# Maturing a Nanobody Against a Bacterial Cell-Wall Ligase

The target is UDP-N-acetylmuramoyl-L-alanyl-D-glutamate--2,6-diaminopimelate ligase, from Bacteria.

Target sequence, possibly one domain of the protein: MVGKFNVYNAMAAIAAALLEGVPLASIKQSLESVPGVDGRVEVVNEGQPYAVIVDYAHTPDGLENVLRTVNEFAKGKVLTVFGCGGDRDRTKRPIMGQIAAKYSDIVLVTSDNPRTEDPDLILKDIEAGLIEHQVNPESYQLIVDRKQAIEKAIEMASPRDVVLIAGKGHETYQLIAGEVLDFDDRIVAKDAIRGRQL

Starting nanobody, numbered sequentially along the chain: QVQLVESGGGLVQAGGSLRLSCGASGTTGPIFFMGWYRQASGKQRELVASILVDGDADYADSVKGRFTISRDNAKNTVYLQMNSLKPEDTAVYYCKAVDLIGGRSTNYWGQGTQVTVSS

Modelled complex:
Amino acid sequence: MVGKFNVYNAMAAIAAALLEGVPLASIKQSLESVPGVDGRVEVVNEGQPYAVIVDYAHTPDGLENVLRTVNEFAKGKVLTVFGCGGDRDRTKRPIMGQIAAKYSDIVLVTSDNPRTEDPDLILKDIEAGLIEHQVNPESYQLIVDRKQAIEKAIEMASPRDVVLIAGKGHETYQLIAGEVLDFDDRIVAKDAIRGRQL
Amino acid sequence: QVQLVESGGGLVQAGGSLRLSCGASGTTGPIFFMGWYRQASGKQRELVASILVDGDADYADSVKGRFTISRDNAKNTVYLQMNSLKPEDTAVYYCKAVDLIGGRSTNYWGQGTQVTVSS
């Protein structure tokens, strides 16, 4: 972190401001004035008393950077939802598991784009990193269905917790078994927040 | 409505090469996903190769290193270069396109082109 603006520092300011009741339009305007922000970070706010952040981080360094930033402002638990792509480099999977375990109170391991790979096996590779970090087995779950994982994280959130949904950012699809399925983290999170408040 | 026209199939001896083409018409911009699927007699249709609008490509394990998918976004055309063909590659090859508008996908299929690899 070489003295430059980091998009994750801007995200921390956004999340803190939302928790303090600053209007989203004001936050968005301030964010657009910060060099290096490319619109990859989304804060999902439906009036809930916990922060929900959707982020594009899908590499070990990216995940570590966003989680370090989240830990700087989180007043409650950090719940992290993430996965890894299929038919891609497998060596990062346990590394990302270790990083999630190091910086999160609760980890929900789920699907990103499994492509043609068996999604259960992708999750097992990530789990190896959680186990190596000696996490409490009750502090993580493997949930292949990404919608269910997001819903579970939001169900578990208490006031002042931070739910981080990482890997897909603004993507509006999942690539599964040769199919392109409609899927948007932001919409799923929004619906889950609204459904819980009822 | 998107329409897909496939070409380039035929009969070839093992070890030979073929190049499949699939042109898409009826769209106003580059199609999000284009791919080739194949169906051998008595088997289920399977993905061979796919490519996203940004060039990100995926391949079935059985064709890696032998087949190359590419696309020309200006023409909305996808190509499959098939080298070192084997009798096991014999199948009807189908072009698929998925248009992604407002986060909603719509699937389109071509009619298929026969590829036959003789030993």

Every structure and every outcome described here is computed; nothing has been measured in an assay.

## L100F with R104Y

The first variant changes two residues in the binder's CDR3 loop. Leu100 makes only light contact with the target's Thr172, Tyr173 and Asp182, and Arg104 just grazes Asp182. The mutations put an aromatic ring at each position.

When L100F and R104Y are modeled together, the complex with the target is strongly destabilized, so the starting design remains the current lead. Neither new ring settles into a placement the model trusts. One possible reason is that two bulky rings fit poorly here, but the pair can't show which mutation matters more.

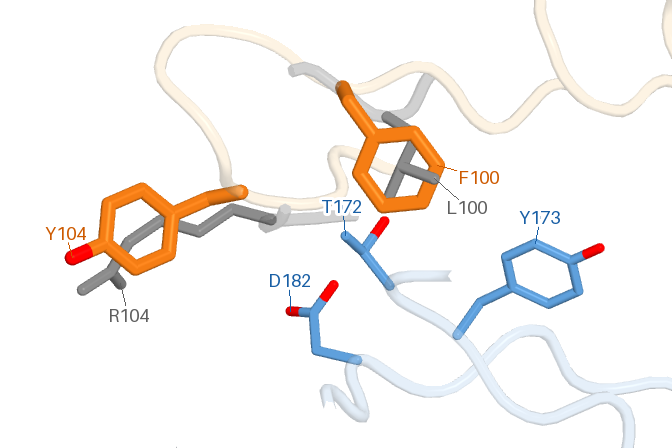
L100F and R104Y near the target's Thr172, Tyr173 and Asp182, with old side chains in gray, new ones in orange and target residues in blue. Here and below, any dashes link polar atoms that lie close in one sampled model; the text goes by what most predictions agree on, which may be fewer bonds.

## R104N

This variant changes Arg104 alone. In the current lead, this CDR3 residue sits at the edge of the interface, its positive charge near the target's negatively charged Asp182. Asparagine is shorter and neutral.

With R104N, predicted binding deteriorates versus the current lead, which stays in place. The model gives no reliable position for Asn104. Losing a positive charge beside an aspartate is a likely reason, even though the original contact is slight.

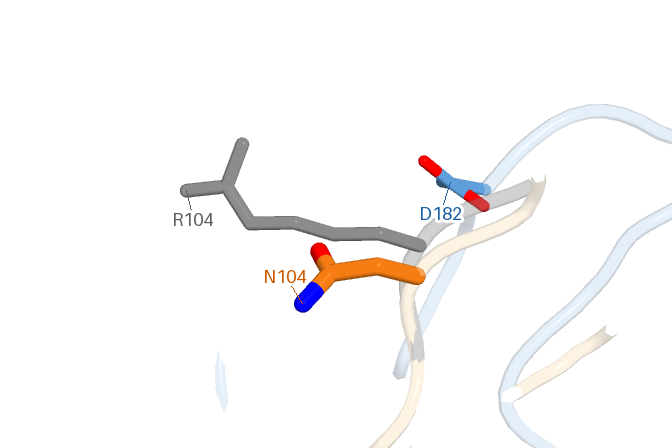
R104N beside the target's Asp182.

## L100A

Here Leu100 is changed by itself. The mutation trims its side chain to a single methyl group, at a CDR3 position that lightly touches the target's Thr172, Tyr173 and Asp182.

A look at L100A returns a clear call: it is predicted to reduce binding by a wide margin, and the current lead is kept. Ala100 has no dependable modeled placement. Alanine probably reaches too little of the target, which would mean that position 100 matters more than its light contacts suggest.

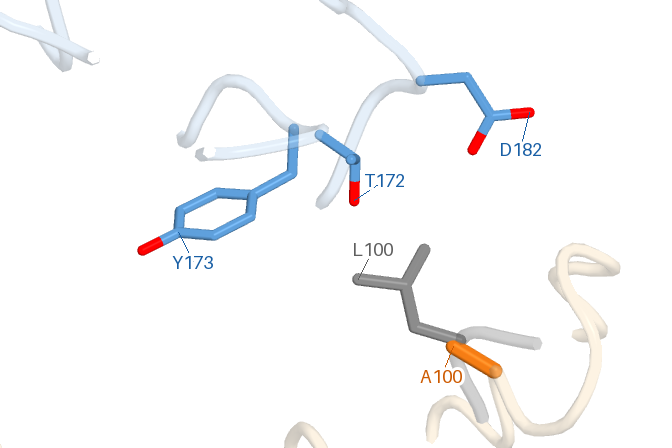
L100A laid onto the earlier design's pose, with the target's Thr172, Tyr173 and Asp182.

## L100Q

The same leucine now becomes glutamine, which is similar in length but polar. The surroundings are unchanged: Thr172, Tyr173 and Asp182 of the target, all within light reach.

L100Q is worth a look, because it is predicted to improve binding to the target. The mutation is carried forward, and the design with Gln100 becomes the current lead. In the model, Gln100 hydrogen-bonds to Thr172, including that residue's backbone. A polar side chain likely suits this spot because it can form hydrogen bonds that leucine can't.

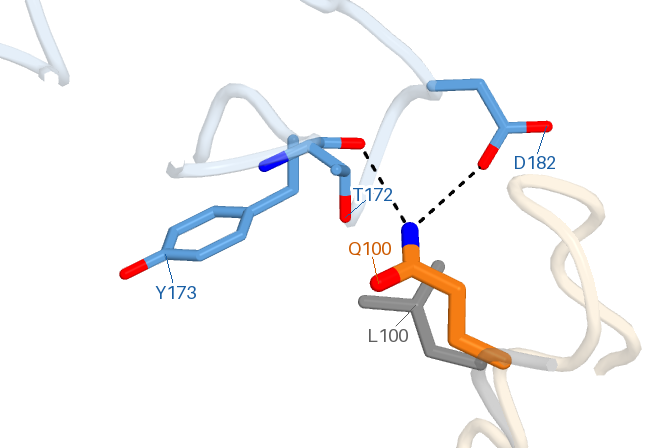
L100Q near the target's Thr172, Tyr173 and Asp182.

## K96R

Lys96, also in CDR3, forms a salt bridge with the target's Glu179. Arginine keeps the positive charge but carries a larger head group.

When K96R is modeled, the complex is destabilized relative to the current lead, and Lys96 stays. The salt bridge with Glu179 survives, and Arg96 adds a hydrogen bond to the backbone of Gly178. Elsewhere, the binder's Phe32 loses its contact with the target's Val180. That lost nonpolar contact may explain part of the result, but the local contacts alone would not predict it.

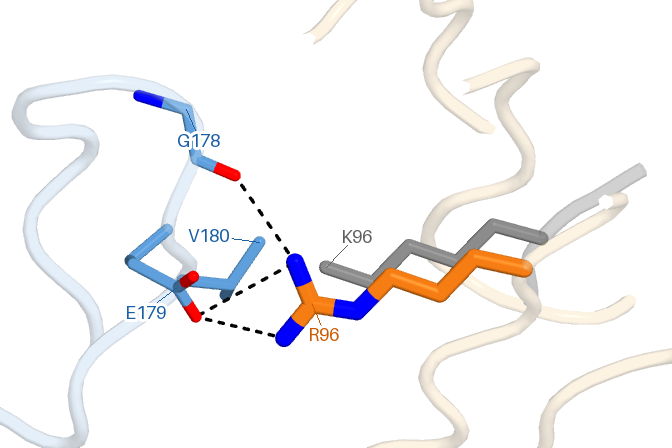
K96R near the target's Gly178, Glu179 and Val180.

## A57W with K96R

This variant tries K96R again, now joined by a mutation in CDR2. Ala57 lightly touches the target's Arg88, and tryptophan replaces its small side chain with a large aromatic one. Lys96 still holds its salt bridge with Glu179.

For A57W with K96R, binding is predicted to deteriorate versus the current lead, so neither mutation is kept. Arg96 repeats its earlier contacts with Gly178 and Glu179. At position 57, the backbone hydrogen-bonds to Arg88, while the binder's Asp58 now packs against the target's Arg115. These gains don't account for the weaker prediction. K96R also does poorly alone, which makes it a suspect, but this pair doesn't reveal what A57W contributes.

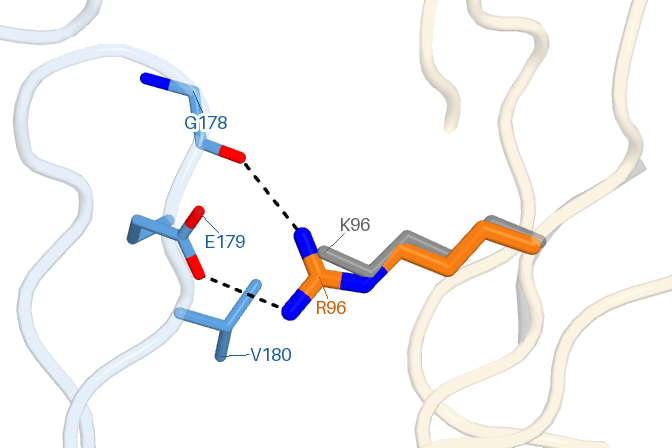
K96R, from the variant that also carries A57W, near the target's Gly178, Glu179 and Val180.

## F33Y with D58Q

Phe33 in CDR1 packs against the target's Val180. Asp58 in CDR2 forms salt bridges with the target's Arg88 and Arg115, but in the starting model it also lies close to Asp87, which has the same negative charge. The mutations add a hydroxyl group to the ring at 33 and remove the charge at 58.

Looking at F33Y with D58Q, the predicted call is that the pair enhances binding. Both mutations are carried forward into a new current lead. Tyr33 packs on Leu175 as well as Val180, and Gln58 rests against Arg115. The backbone at Ala57 gains a hydrogen bond to Arg88, while Phe32 loses its contact with Val180. Relief of the repulsion near Asp87 may outweigh the lost salt bridges, but the two mutations can't be credited separately.

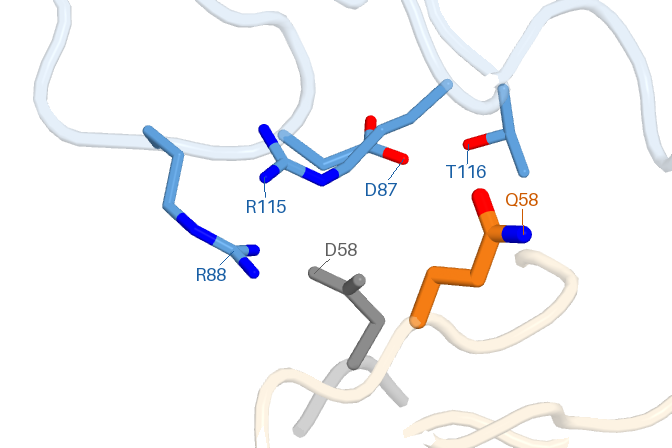
D58Q near the target's Asp87, Arg88, Arg115 and Thr116.

## A57W

Now A57W is modeled without K96R. In the current lead, the alanine's backbone already hydrogen-bonds to the target's Arg88, while its small side chain adds little.

A57W is worth a look, because it is predicted to improve binding to the target, and Trp57 joins the current lead. The backbone hydrogen bond remains, and the new side chain packs on Arg88. Gln58 also gains a contact with the target's Leu175. A broad aromatic surface against a positively charged arginine is a generally favorable pairing, and a likely reason for the gain.

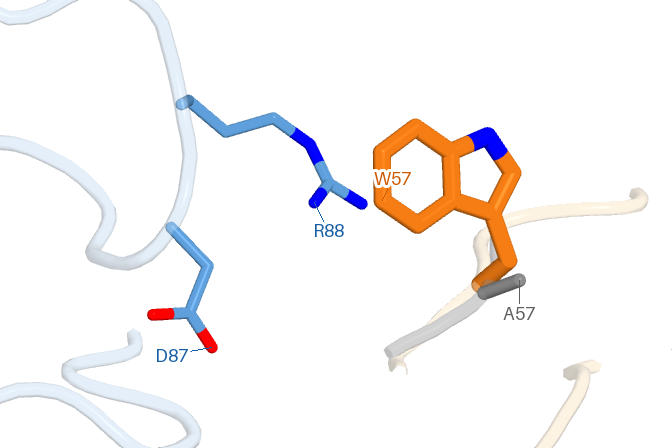
A57W near the target's Asp87 and Arg88.

## R104K

Arg104 is revisited, this time with a mutation that preserves its positive charge. The arginine still makes only slight contact with the target's Asp182.

When R104K is modeled, the complex is essentially unaffected, and the current lead keeps its arginine. Lys104 makes the same slight contact with Asp182. Taken with the poorer prediction for neutral asparagine, this suggests that the charge matters more here than the exact side chain carrying it.

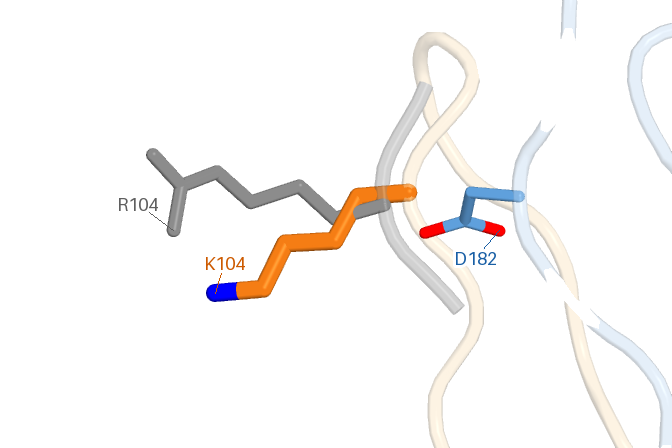
R104K beside the target's Asp182.

## L52M with D56V

Both mutations fall in CDR2. Leu52 packs on the target's Tyr173, and Asp56 forms salt bridges with Arg88 and Arg115. Methionine is another flexible nonpolar residue, whereas valine removes a negative charge.

For L52M with D56V, binding is predicted to deteriorate sharply versus the current lead, which is retained. Met52 still packs on Tyr173, but Val56 only brushes the two arginines. Gln58 loses its contact with Leu175, and the binder's Asp61 now sits near the like-charged Asp87 of the target. Gln100 gains a hydrogen bond to Asp182, which evidently doesn't compensate. The missing salt bridges are the likeliest cause, though the mutations are not separated.

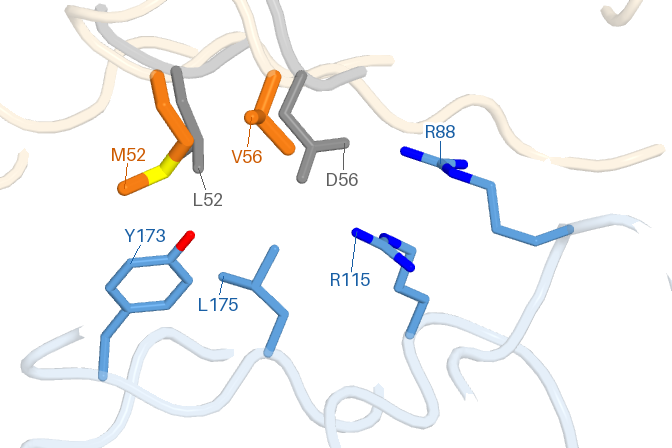
L52M and D56V near the target's Arg88, Arg115, Tyr173 and Leu175.

## D56R

This variant isolates position 56 and reverses its charge. Asp56 pairs with the target's Arg88 and Arg115 in the current lead; arginine brings a positive charge to the same place.

A look at D56R gives a predicted call of much reduced binding, so Asp56 stays. Arg56 turns to other partners, with a salt bridge to the target's Glu171 and hydrogen bonds to its Tyr56 and Tyr173. Gln58 again loses Leu175. The new contacts apparently don't repay the loss of the original salt bridges, and a positive charge near two arginines is likely to be repelled.

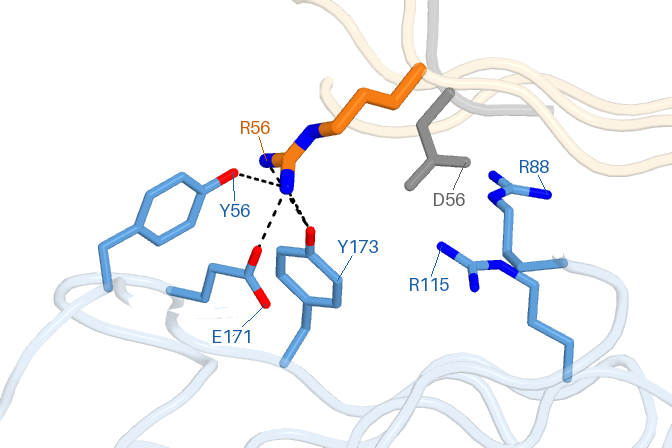
D56R near the target's Tyr56, Arg88, Arg115, Glu171 and Tyr173.

## Y33K with G103V

Tyr33 in CDR1 packs on the target's Leu175 and Val180. Gly103 in CDR3 lightly touches Asp182. The mutations exchange the aromatic ring for a charged chain and give the glycine a branched side chain.

Y33K with G103V is worth a look, because it is predicted to impair binding to the target severely. The current lead is unchanged. Neither new residue has a trustworthy modeled position. Lysine's charge is a poor match for nonpolar Leu175 and Val180, but G103V may also contribute.

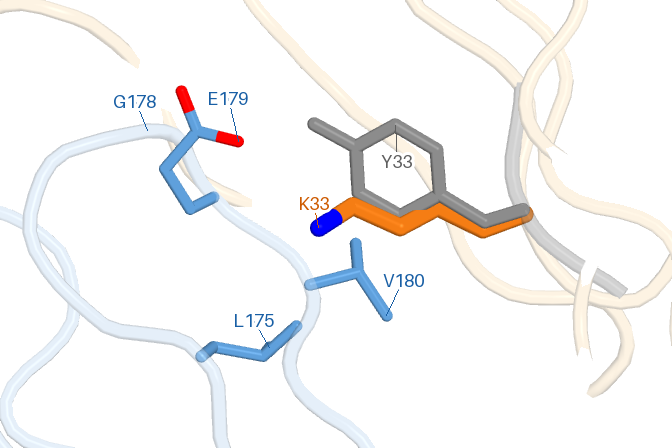
Y33K laid onto the earlier design's pose, near the target's Leu175, Gly178, Glu179 and Val180.

## Y59W with S105D

Tyr59 in CDR2 makes slight contact with the target's Thr116. Ser105 in CDR3 is more engaged, hydrogen-bonding to Asp182 through both its backbone and its side chain. The mutations enlarge the first residue and give the second a negative charge.

When Y59W and S105D are modeled together, the complex is strongly destabilized, and the current lead stands. No reliable placement emerges for either residue. An aspartate facing Asp182 would probably be repelled by its like charge, though the effect of Y59W remains unresolved.

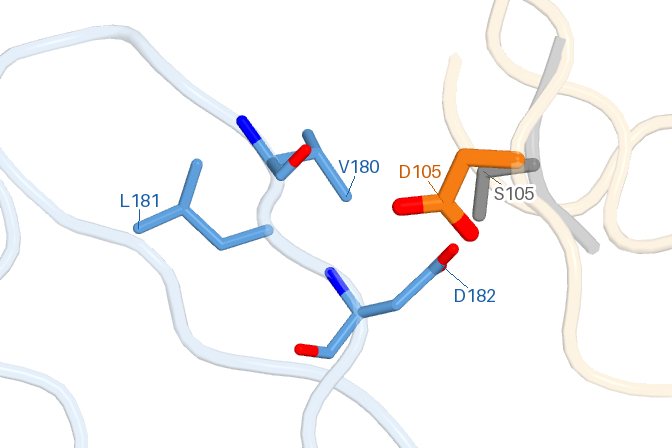
S105D laid onto the earlier design's pose, near the target's Val180, Leu181 and Asp182.

## Q100Y

Gln100, carried in the current lead, hydrogen-bonds to the target's Thr172. Tyrosine can also form hydrogen bonds, but it is larger and aromatic.

With Q100Y, binding is predicted to deteriorate greatly versus the current lead, so Gln100 is kept. Tyr100 still hydrogen-bonds to Thr172, including its backbone. The listed contacts therefore don't explain the loss; the bulk of the ring is one possible cause.

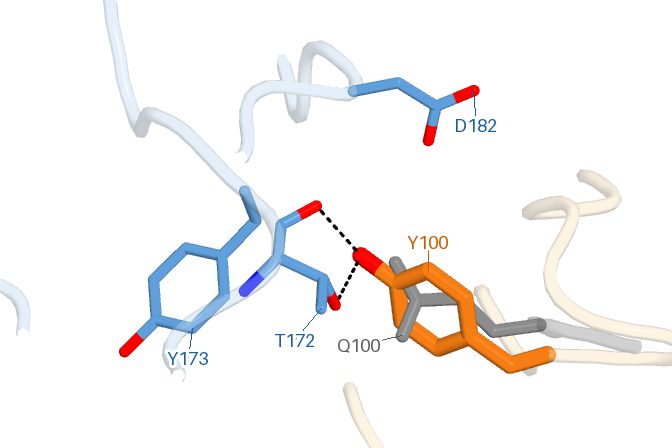
Q100Y near the target's Thr172, Tyr173 and Asp182.

## L52W with Q58D

Leu52 packs on the target's Tyr173, and Gln58 packs on Arg115 and Leu175. This CDR2 variant puts a much larger side chain at 52 and restores the original aspartate at 58.

A look at L52W with Q58D yields a predicted call of greatly reduced binding, and the current lead keeps both residues. Neither replacement is placed with confidence. Tryptophan may be too large for the leucine's position, and Asp58 brings back a negative charge near Asp87, but the shares of the two are unknown.

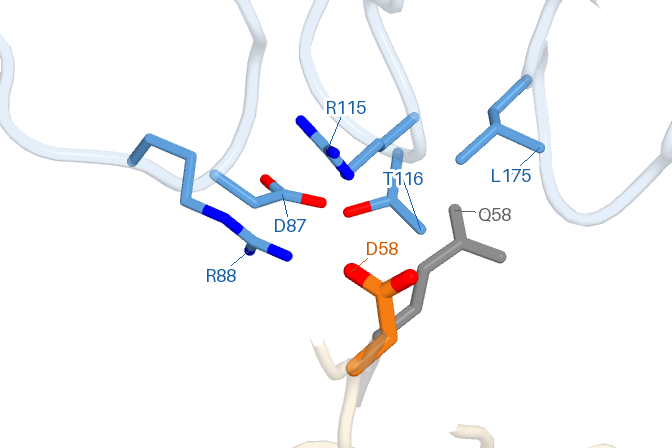
Q58D near the target's Asp87, Arg88, Arg115, Thr116 and Leu175.

## Y33R

Position 33 is now tested alone. Tyr33 packs on the target's Leu175 and Val180, and arginine replaces its ring with a long, positively charged side chain.

Y33R is worth a look, because it is predicted to impair binding to the target by a large margin. Tyr33 remains. The model offers no trustworthy position for Arg33. A charged group is likely a poor partner for this nonpolar patch, in line with the lysine variant.

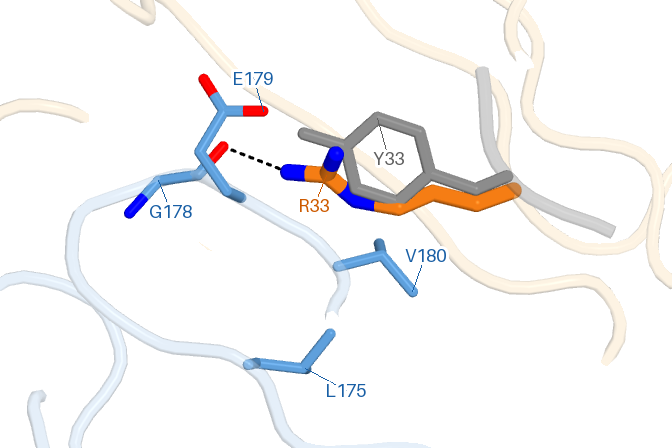
Y33R near the target's Leu175, Gly178, Glu179 and Val180.

## The final design

The overall best design is the current lead, which carries L100Q, F33Y, D58Q and A57W. Its predicted binding is far better than that of the starting nanobody, and its interface is modeled with confidence.

Final nanobody: QVQLVESGGGLVQAGGSLRLSCGASGTTGPIFYMGWYRQASGKQRELVASILVDGDWQYADSVKGRFTISRDNAKNTVYLQMNSLKPEDTAVYYCKAVDQIGGRSTNYWGQGTQVTVSS

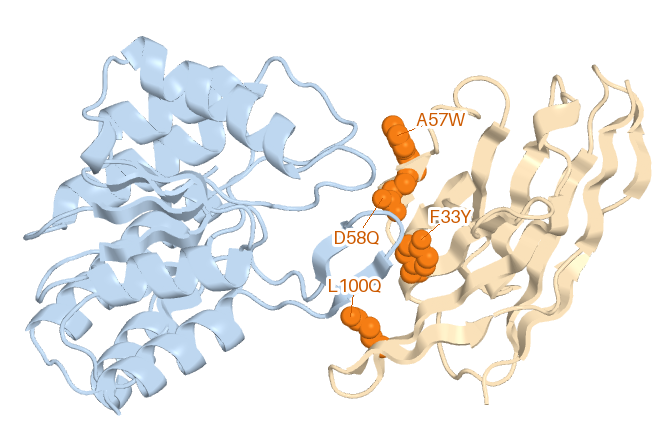
The whole final complex, with the target in pale blue, the binder in pale orange and the side chains that differ from the start as orange spheres.

## What this target wants from a binder

The predictions favor a negative charge at binder position 56, where Asp56 pairs with the target's Arg88 and Arg115. Reversing that charge is costly in the model, and removing it also coincides with a large loss. Next to it, a broad aromatic side chain at 57 is favored against Arg88. At 58, neutral glutamine appears in the better designs, though it is never tested apart from other mutations.

The nonpolar patch formed by the target's Leu175 and Val180 favors an aromatic residue at 33 and disfavors a positive charge. Leu52 packs on Tyr173, and neither replacement tried there helps, although both come with a second mutation.

In CDR3, position 100 favors a polar side chain of moderate size that can hydrogen-bond to Thr172; alanine is too small, and tyrosine does poorly despite similar bonds. At 96, lysine is preferred to arginine for pairing with Glu179. Position 104 tolerates either positively charged residue near Asp182, while neutral asparagine weakens the prediction. Ser105 also hydrogen-bonds to Asp182, and an added negative charge there is best avoided, with the caution that it is modeled only alongside Y59W.

The broader lesson is to match charge and size to the local surface, and not to rely on counting bonds: several variants keep or gain contacts and are still predicted to bind less well.